# Designing an antibody Fv against the PpiC domain of SurA

Our target is the PpiC domain of the chaperone SurA from Pseudoalteromonas translucida.

Target sequence: TTETRSRHILIKPSIILSEEKARSMLAGFVKDLRADKADFAKLAKEYSEDPGSALKGGEYDWADPTSYVPAFRDTLLSLKQNEISEPFRSQFGWHIVQLLD

Starting Fv, with heavy chain (HC) and light chain (LC) each numbered sequentially: VH: QITLKESGPTLVKPTQTLTLTCTFSGFSASTSLVGVSWIRQPPGKALEWLASINSKDEKYNNPSLKSRLTVTKDTSKNQVVLTMTNMDPVDTATYYCARSNQQILDTRAFDVWGQGTLVTVSS VL: DIQMTQSPSSLSTSVGDRVTITCRASQGIKSGLAWYQQKPGKAPKLLIYAANFLESGVASRFSGSGSGTDFTFTISSLQPEDVATYFCQQDLSDALTFGQGTKLEIK

In silico complex, binder last:
Amino acid sequence: TTETRSRHILIKPSIILSEEKARSMLAGFVKDLRADKADFAKLAKEYSEDPGSALKGGEYDWADPTSYVPAFRDTLLSLKQNEISEPFRSQFGWHIVQLLD
Amino acid sequence: QITLKESGPTLVKPTQTLTLTCTFSGFSASTSLVGVSWIRQPPGKALEWLASINSKDEKYNNPSLKSRLTVTKDTSKNQVVLTMTNMDPVDTATYYCARSNQQILDTRAFDVWGQGTLVTVSS
Amino acid sequence: DIQMTQSPSSLSTSVGDRVTITCRASQGIKSGLAWYQQKPGKAPKLLIYAANFLESGVASRFSGSGSGTDFTFTISSLQPEDVATYFCQQDLSDALTFGQGTKLEIK
């Protein structure tokens, strides 16, 4: 079974943060990251609402991607190495993910 | 259906070594992002995490008990074993094994628990 | 270790009332907090993880909020079956720690 290494940023919509705003924030991060004007690990530490990975720069170490929730798994498996996804939605909120290996 | 069950002695004497076995079904201990942990609860008191072992055989022990605890895994038998040395009456508690599943939120919350086994330490 | 302090230690209220329990961490844990329900003689049951996500199969009257050090667990309308002890747990640090619990009773 092939394992992947990845990192992601999660923004959770709430009463005070709309779905559109959450998606828009992540779209802005993607633009800055692709232009080399931002640091993924710093953005994850500052903004990600995934508590277990945020302090690790958003990283998920080597893992079987079939163990992830469907939206995350499918997005991750569609990426080339080092590619950063467009924002996508899961049951937890809005994400961007980067395939590292 | 995911289940976990604790087994082992219910009475031990002070200074003896306790060995508890967690037998589980409905998942594999080698499944990525899955961990099995031991947690205890003295009667009427708070839960205390003891030790964890993950799918890659990485082991984590409660630092306050670190030298007393050994956790091992036998994936072919769907078992995780806790060994705790030098038992004392203050270690009397219900001992639970529990599963964590770190899907996308890298969380160590315990989504499935065994029923627990009371271990009494007395002379 | 990160100490978790719950309040109140016990609470007695009426069916239909809104119940609020708080949990305070001794240092910041972002959203790395879970809430459990435990009935006498039973293992804990996970209700809320990552501060505010409801575990599958858990009634929508349960909710969680907060980040950093101050967290709140809420039952919007207390039901008879909600009589139990409730615990918070932080899972940010390697050494997992639990709150002392809040015993919930019906008047």

Every structure and binding outcome we discuss is a computer prediction, and none has been measured.

## The hydrophobic contacts and their neighbors

We begin with three replacements, HC L33E, HC L105Y and LC F53L, and predicted affinity falls. Originally, HC L33 rests on target A63, S67 and Y68, HC L105 on target D50 and F92, and LC F53 on target K12 and F92. The model cannot place the variant confidently, so its contacts are unknown. The starting Fv remains the template, the best design so far, on which we build.

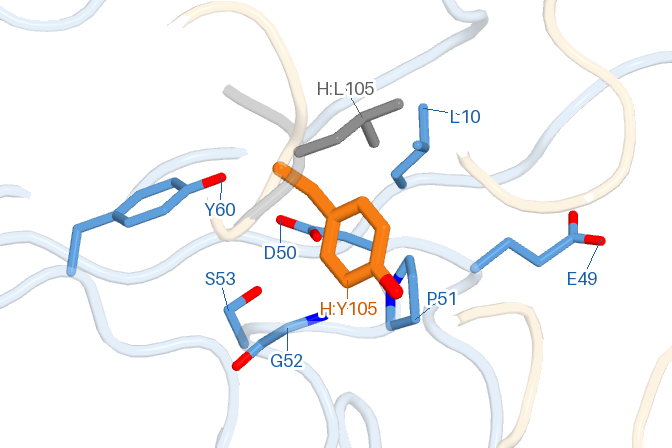
HC L105Y, laid onto the template's pose near target L10, D50 and Y60, with the old side chain gray, the new one orange and target residues blue. Dashes in these pictures mark polar contacts in a single prediction; some don't hold up in repeat predictions, and the text doesn't count them.

Next come LC S31E and LC Y49M, which together score below the template. LC S31 only grazes target K12 and P51, while the framework residue LC Y49 lies against target F92. You might expect glutamate to pair with the lysine, but no reliable complex emerges to support that.

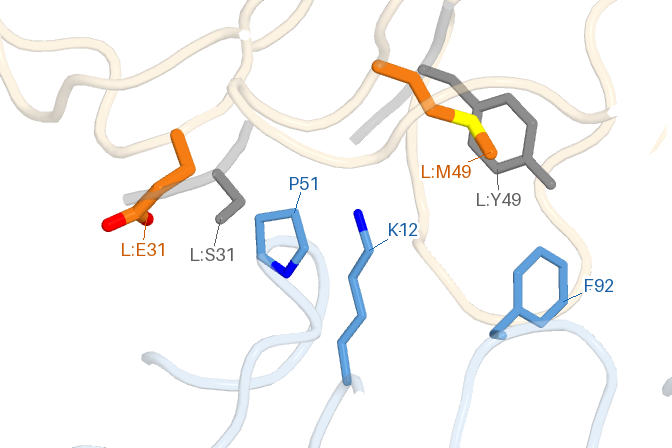
LC S31E and LC Y49M beside target K12, P51 and F92.

With HC L105D, LC S31Q and LC Y49W, the modelled interaction gets weaker. The new arrangement is uncertain, so we reason from the old one. Aspartate would bring negative charge to where leucine meets target D50, and tryptophan might crowd target F92.

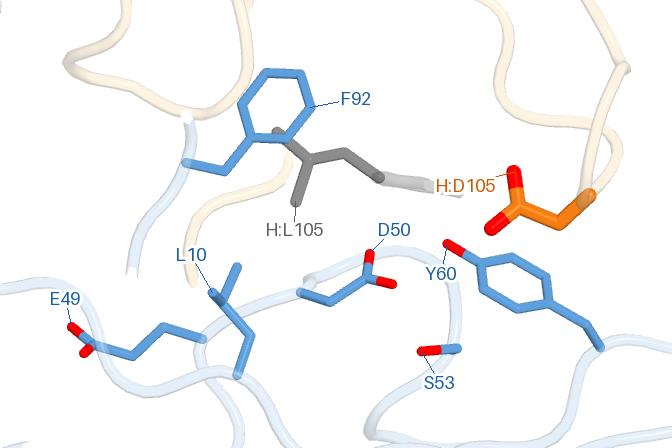
HC L105D, superimposed on the template's pose near target E49, D50 and F92.

Pairing HC L33G with LC N52D is predicted to be damaging. Glycine removes the side chain that covers target A63, S67 and Y68, and aspartate replaces a hydrogen-bond partner of target K12. Lost packing is a plausible cause, though we have no dependable structure to check.

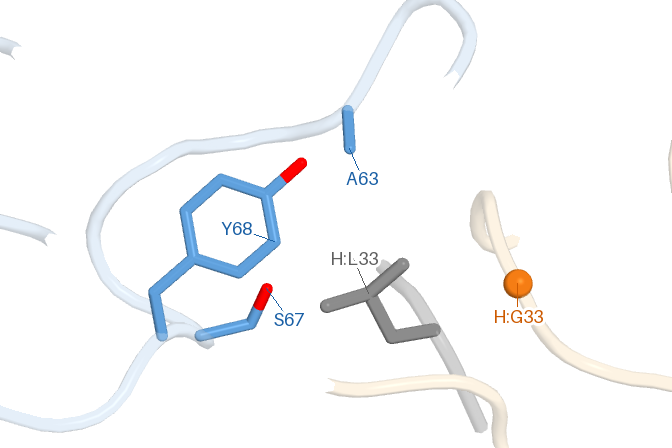
HC L33G next to target A63, S67 and Y68.

A design carrying HC S32H and LC F53D is less likely to bind, by the model. HC S32 fits against target A63 and D64, bonding to the D64 backbone and, through its own backbone, to target S67. The variant's placement is unresolved, but histidine may be too large here, and aspartate is a poor stand-in for a ring against target F92.

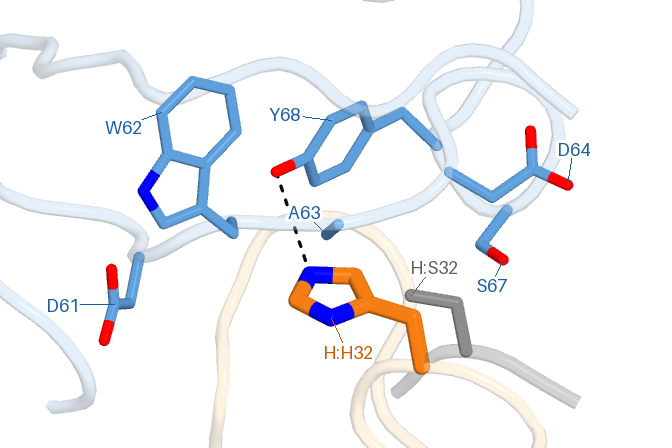
HC S32H among target A63, D64 and S67.

Now take HC L105I, LC S31I and LC G32V: predicted affinity drops. Both small LC residues just brush target P51, and HC L105 touches target D50 and F92. All three newcomers branch close to the backbone and may fit awkwardly, although the model offers no trustworthy geometry.

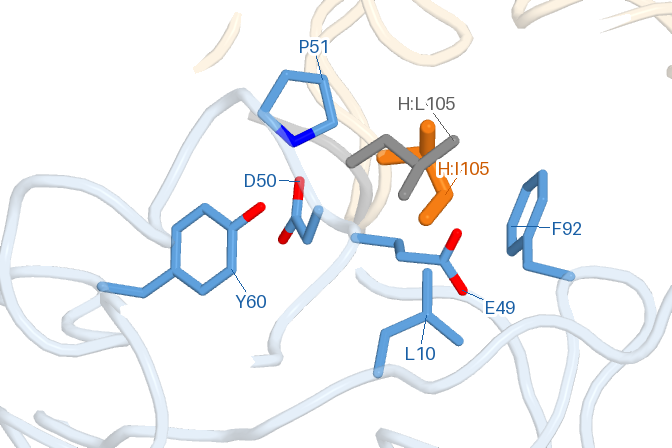
HC L105I near target D50, P51 and F92.

HC K56I together with LC F53E scores below the template. Isoleucine cannot supply the lysine's hydrogen bond to the backbone of target W62, and glutamate gives up the ring lying on target K12 and F92. With no settled complex, either loss could be responsible.

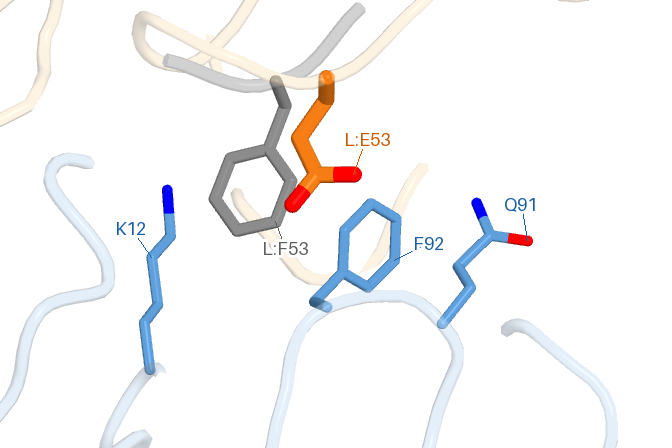
LC F53E facing target K12, Q91 and F92.

## CDR-H3 and the surrounding hydrogen bonds

Here is a single replacement, HC D106N, and predicted affinity rises. Aspartate contacts target G52 and Y60, whereas asparagine keeps only G52, so the contacts do not explain the gain. My inference is that a neutral amide sits more comfortably near acidic target D50. This design becomes the template.

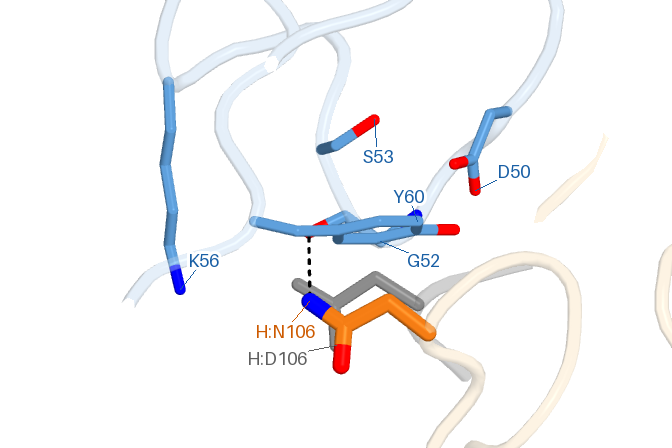
HC D106N with target D50, G52 and Y60.

On that background, HC S32G, LC S31Y and LC Y49S make the modelled interaction much weaker. In the template, HC S32 bonds to the backbone of target D64, LC S31 now bonds to target K12, and LC Y49 leans on target F92. All three side chains change at once, and the model finds no convincing way to dock the result.

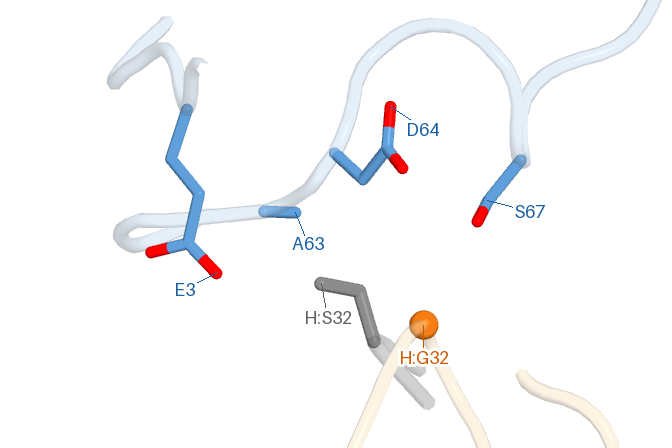
HC S32G, overlaid on the template's pose beside target A63 and D64.

LC N52S, on its own, is predicted to be damaging. The asparagine hydrogen-bonds to target K12, and serine may be too short to do the same. That remains a guess, because the variant's position is uncertain.

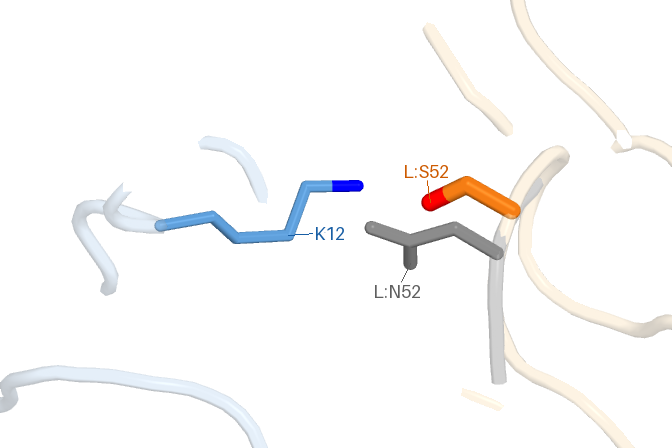
LC N52S and target K12.

When we combine HC S32Q, LC Y49I and LC F53Y, predicted affinity falls sharply. No reliable pose comes back. Glutamine may overshoot the serine's bond to the backbone of target D64, while the other replacements alter both LC rings that meet target F92.

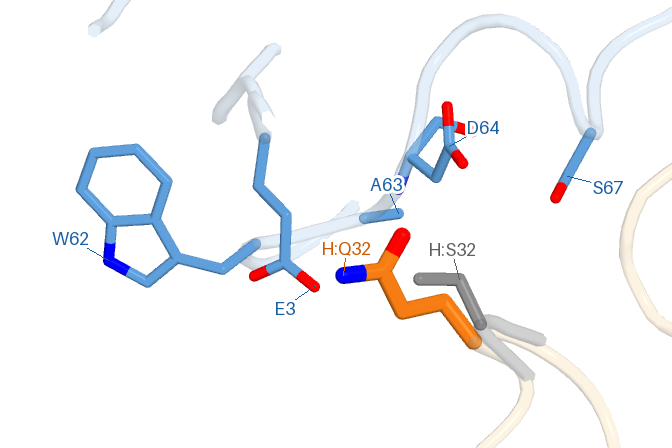
HC S32Q, placed on the template's pose near target A63, D64 and S67.

LC K30R is predicted to be tolerated, scoring about level with the template. Lysine bonds to the backbone of target K45 and touches target A54. Arginine does both and also reaches the backbone of target S48. An extra modelled hydrogen bond thus need not improve a design, and the template keeps its lysine.

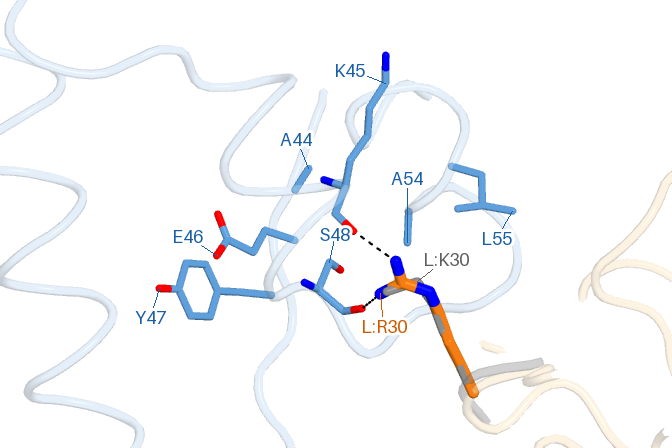
LC K30R alongside target K45, S48 and A54.

With HC L105N and HC T107N, the modelled interaction gets much stronger. HC L105 lies against target D50 and F92. Its replacement keeps F92, adds target L10, hydrogen-bonds to target K12, and uses its backbone to bond to D50. HC N107 settles on target G52, where threonine only skims target P51.

The neighbors adjust too. HC Q102 gains contacts with target G52 and Y60, and HC Q103 with target Y68, while LC A50, N52 and F53 lose interactions with target K12. A neutral amide seems to suit this partly charged patch, but we cannot divide the credit between the replacements. Both enter the template.

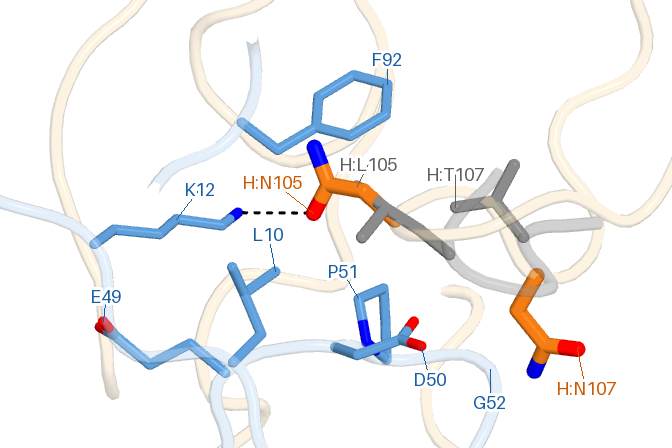
HC L105N and HC T107N amid target L10, K12, D50, G52 and F92.

## The rim and the aromatic pocket

The design with HC V36L and LC F53I scores below this template. Neither valine nor leucine at HC 36 makes steady target contact, and LC I53 touches target F92 as phenylalanine does. The contacts leave the decline unexplained; a poorer fit to F92 or disturbed packing within the Fv could contribute.

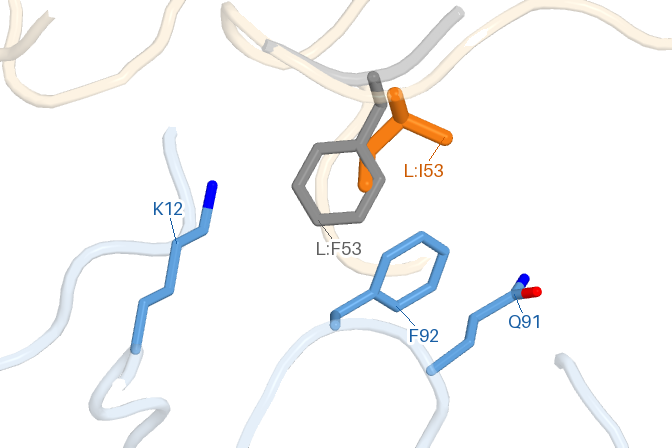
LC F53I near target K12, Q91 and F92.

HC S32L alone makes the Fv less likely to bind, by the model. Serine's hydrogen bond to the backbone of target D64 disappears, and leucine rests on target A63 instead. With the position isolated, we can infer that a small hydroxyl serves better here than hydrophobic bulk.

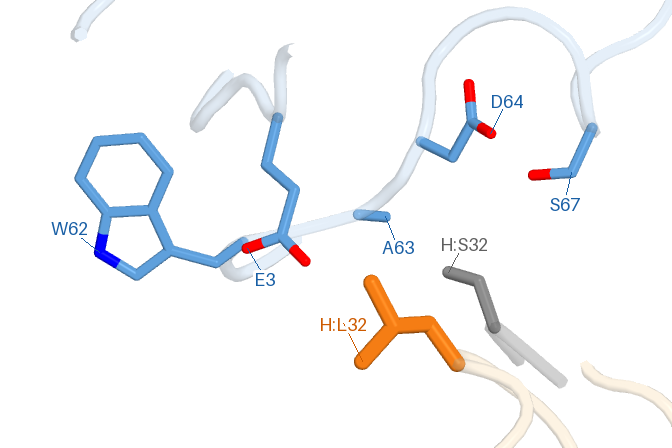
HC S32L beside target A63 and D64.

Together, HC E58K, HC Q102Y and LC K30R are predicted to be advantageous. HC E58 sits close to another acid, target D61, whereas lysine makes no steady contact. HC Y102 loses glutamine's bond to the backbone of target G52 and only brushes target Y60. LC R30 matches the contacts lysine already makes in this template, with target K45, S48 and A54.

Elsewhere, HC L33 shifts from target A63 to S67, HC K56 gains packing on target W62, and HC Q103 loses a backbone bond to target Y60. Relief of charge repulsion is a reasonable explanation, though no design tests it separately. All three replacements join the template.

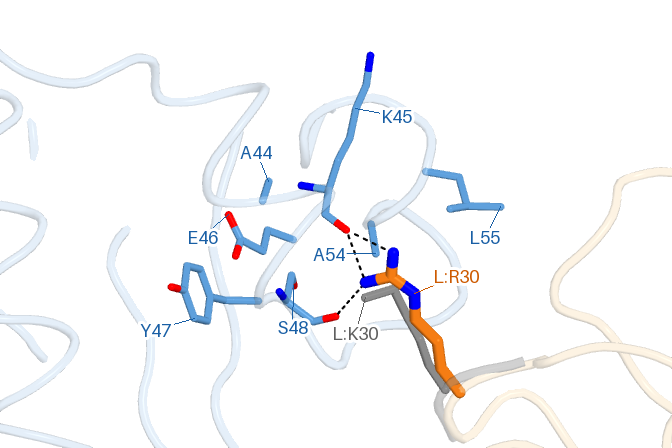
LC K30R with target K45, S48 and A54.

Introduce HC S32D with LC A50Y, and predicted affinity falls steeply. Aspartate preserves serine's bond to the backbone of target D64 but brings its charge near target E3. Where alanine hardly reaches target K12, tyrosine engages target K12, E49, P51 and F92, and LC N52 regains its bond to K12. Meanwhile HC K56 loses its packing on target W62, and HC Q103 its packing on target Y68 and bond to target V69. Repulsion may be the cost, or the added LC bulk may pull the HC out of position.

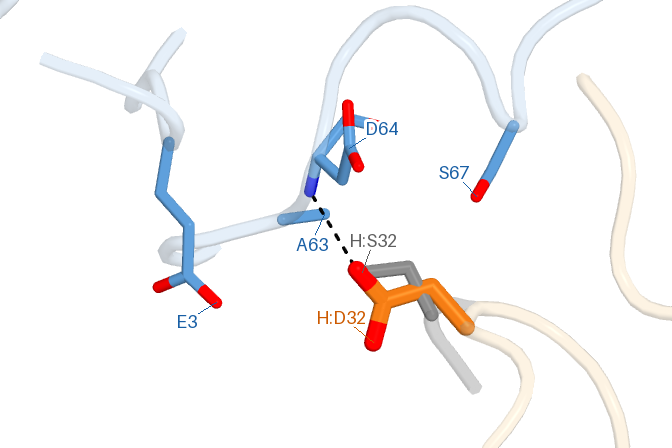
HC S32D near target E3, A63 and D64.

HC I104L with LC L92I scores far below the template. Old and new residues have the same partners: target H8, Y60, Y68, F72 and F92 for HC 104, and target P51 and L55 for LC 92. HC L33 even recovers target A63. The contacts do not account for the drop, which suggests that side-chain shape matters at one or both sites.

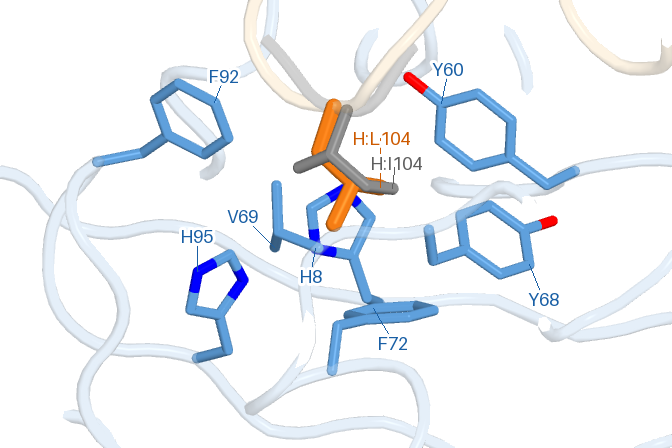
HC I104L surrounded by target H8, Y60, Y68, F72 and F92.

## The interface as a whole

The best design carries HC E58K, Q102Y, L105N, D106N and T107N, plus LC K30R. It scores far above the starting Fv, and the model is moderately confident of its interface.

Its sequence is: VH: QITLKESGPTLVKPTQTLTLTCTFSGFSASTSLVGVSWIRQPPGKALEWLASINSKDKKYNNPSLKSRLTVTKDTSKNQVVLTMTNMDPVDTATYYCARSNYQINNNRAFDVWGQGTLVTVSS VL: DIQMTQSPSSLSTSVGDRVTITCRASQGIRSGLAWYQQKPGKAPKLLIYAANFLESGVASRFSGSGSGTDFTFTISSLQPEDVATYFCQQDLSDALTFGQGTKLEIK

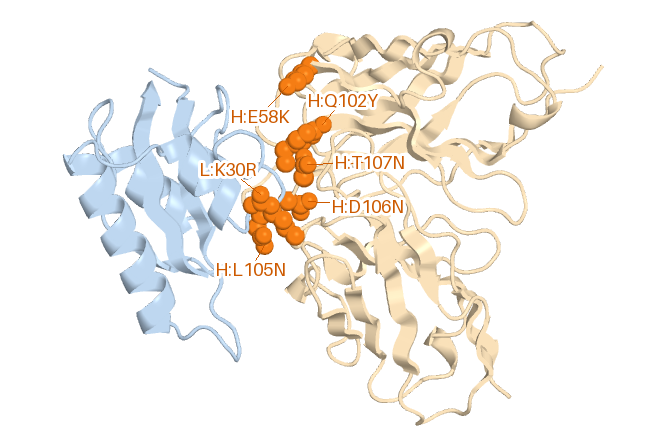
The whole final complex, with the target pale blue, the binder pale orange and side chains that differ from the start as orange spheres.

So what does this target want? The predictions favor a CDR-H3 with a hydrophobic center and neutral amides around it. HC I104 occupies the aromatic pocket, and HC Q103 bonds to the backbone of target S67 and V69. Asparagines at HC 105 to 107 suit the region of target K12, D50 and G52.

At the rim, the favored design has a small hydroxyl at HC 32 for the backbone of target D64, and leucine at HC 33 against target Y68. It keeps the rings of LC Y49 and F53 on target F92, and LC L92 on target P51 and L55. LC S31 bonds to target K12, and either lysine or arginine serves at LC 30. Salt bridges join HC K56 to target E3 and LC D94 to target K56.

The predictions argue against acid at HC 106 and hydrophobic bulk at HC 32. More tentatively, because those replacements come in groups, they favor keeping acids away from target E3 and D61, retaining the aromatic rings on target F92, and preserving the exact branching of HC I104 and LC L92.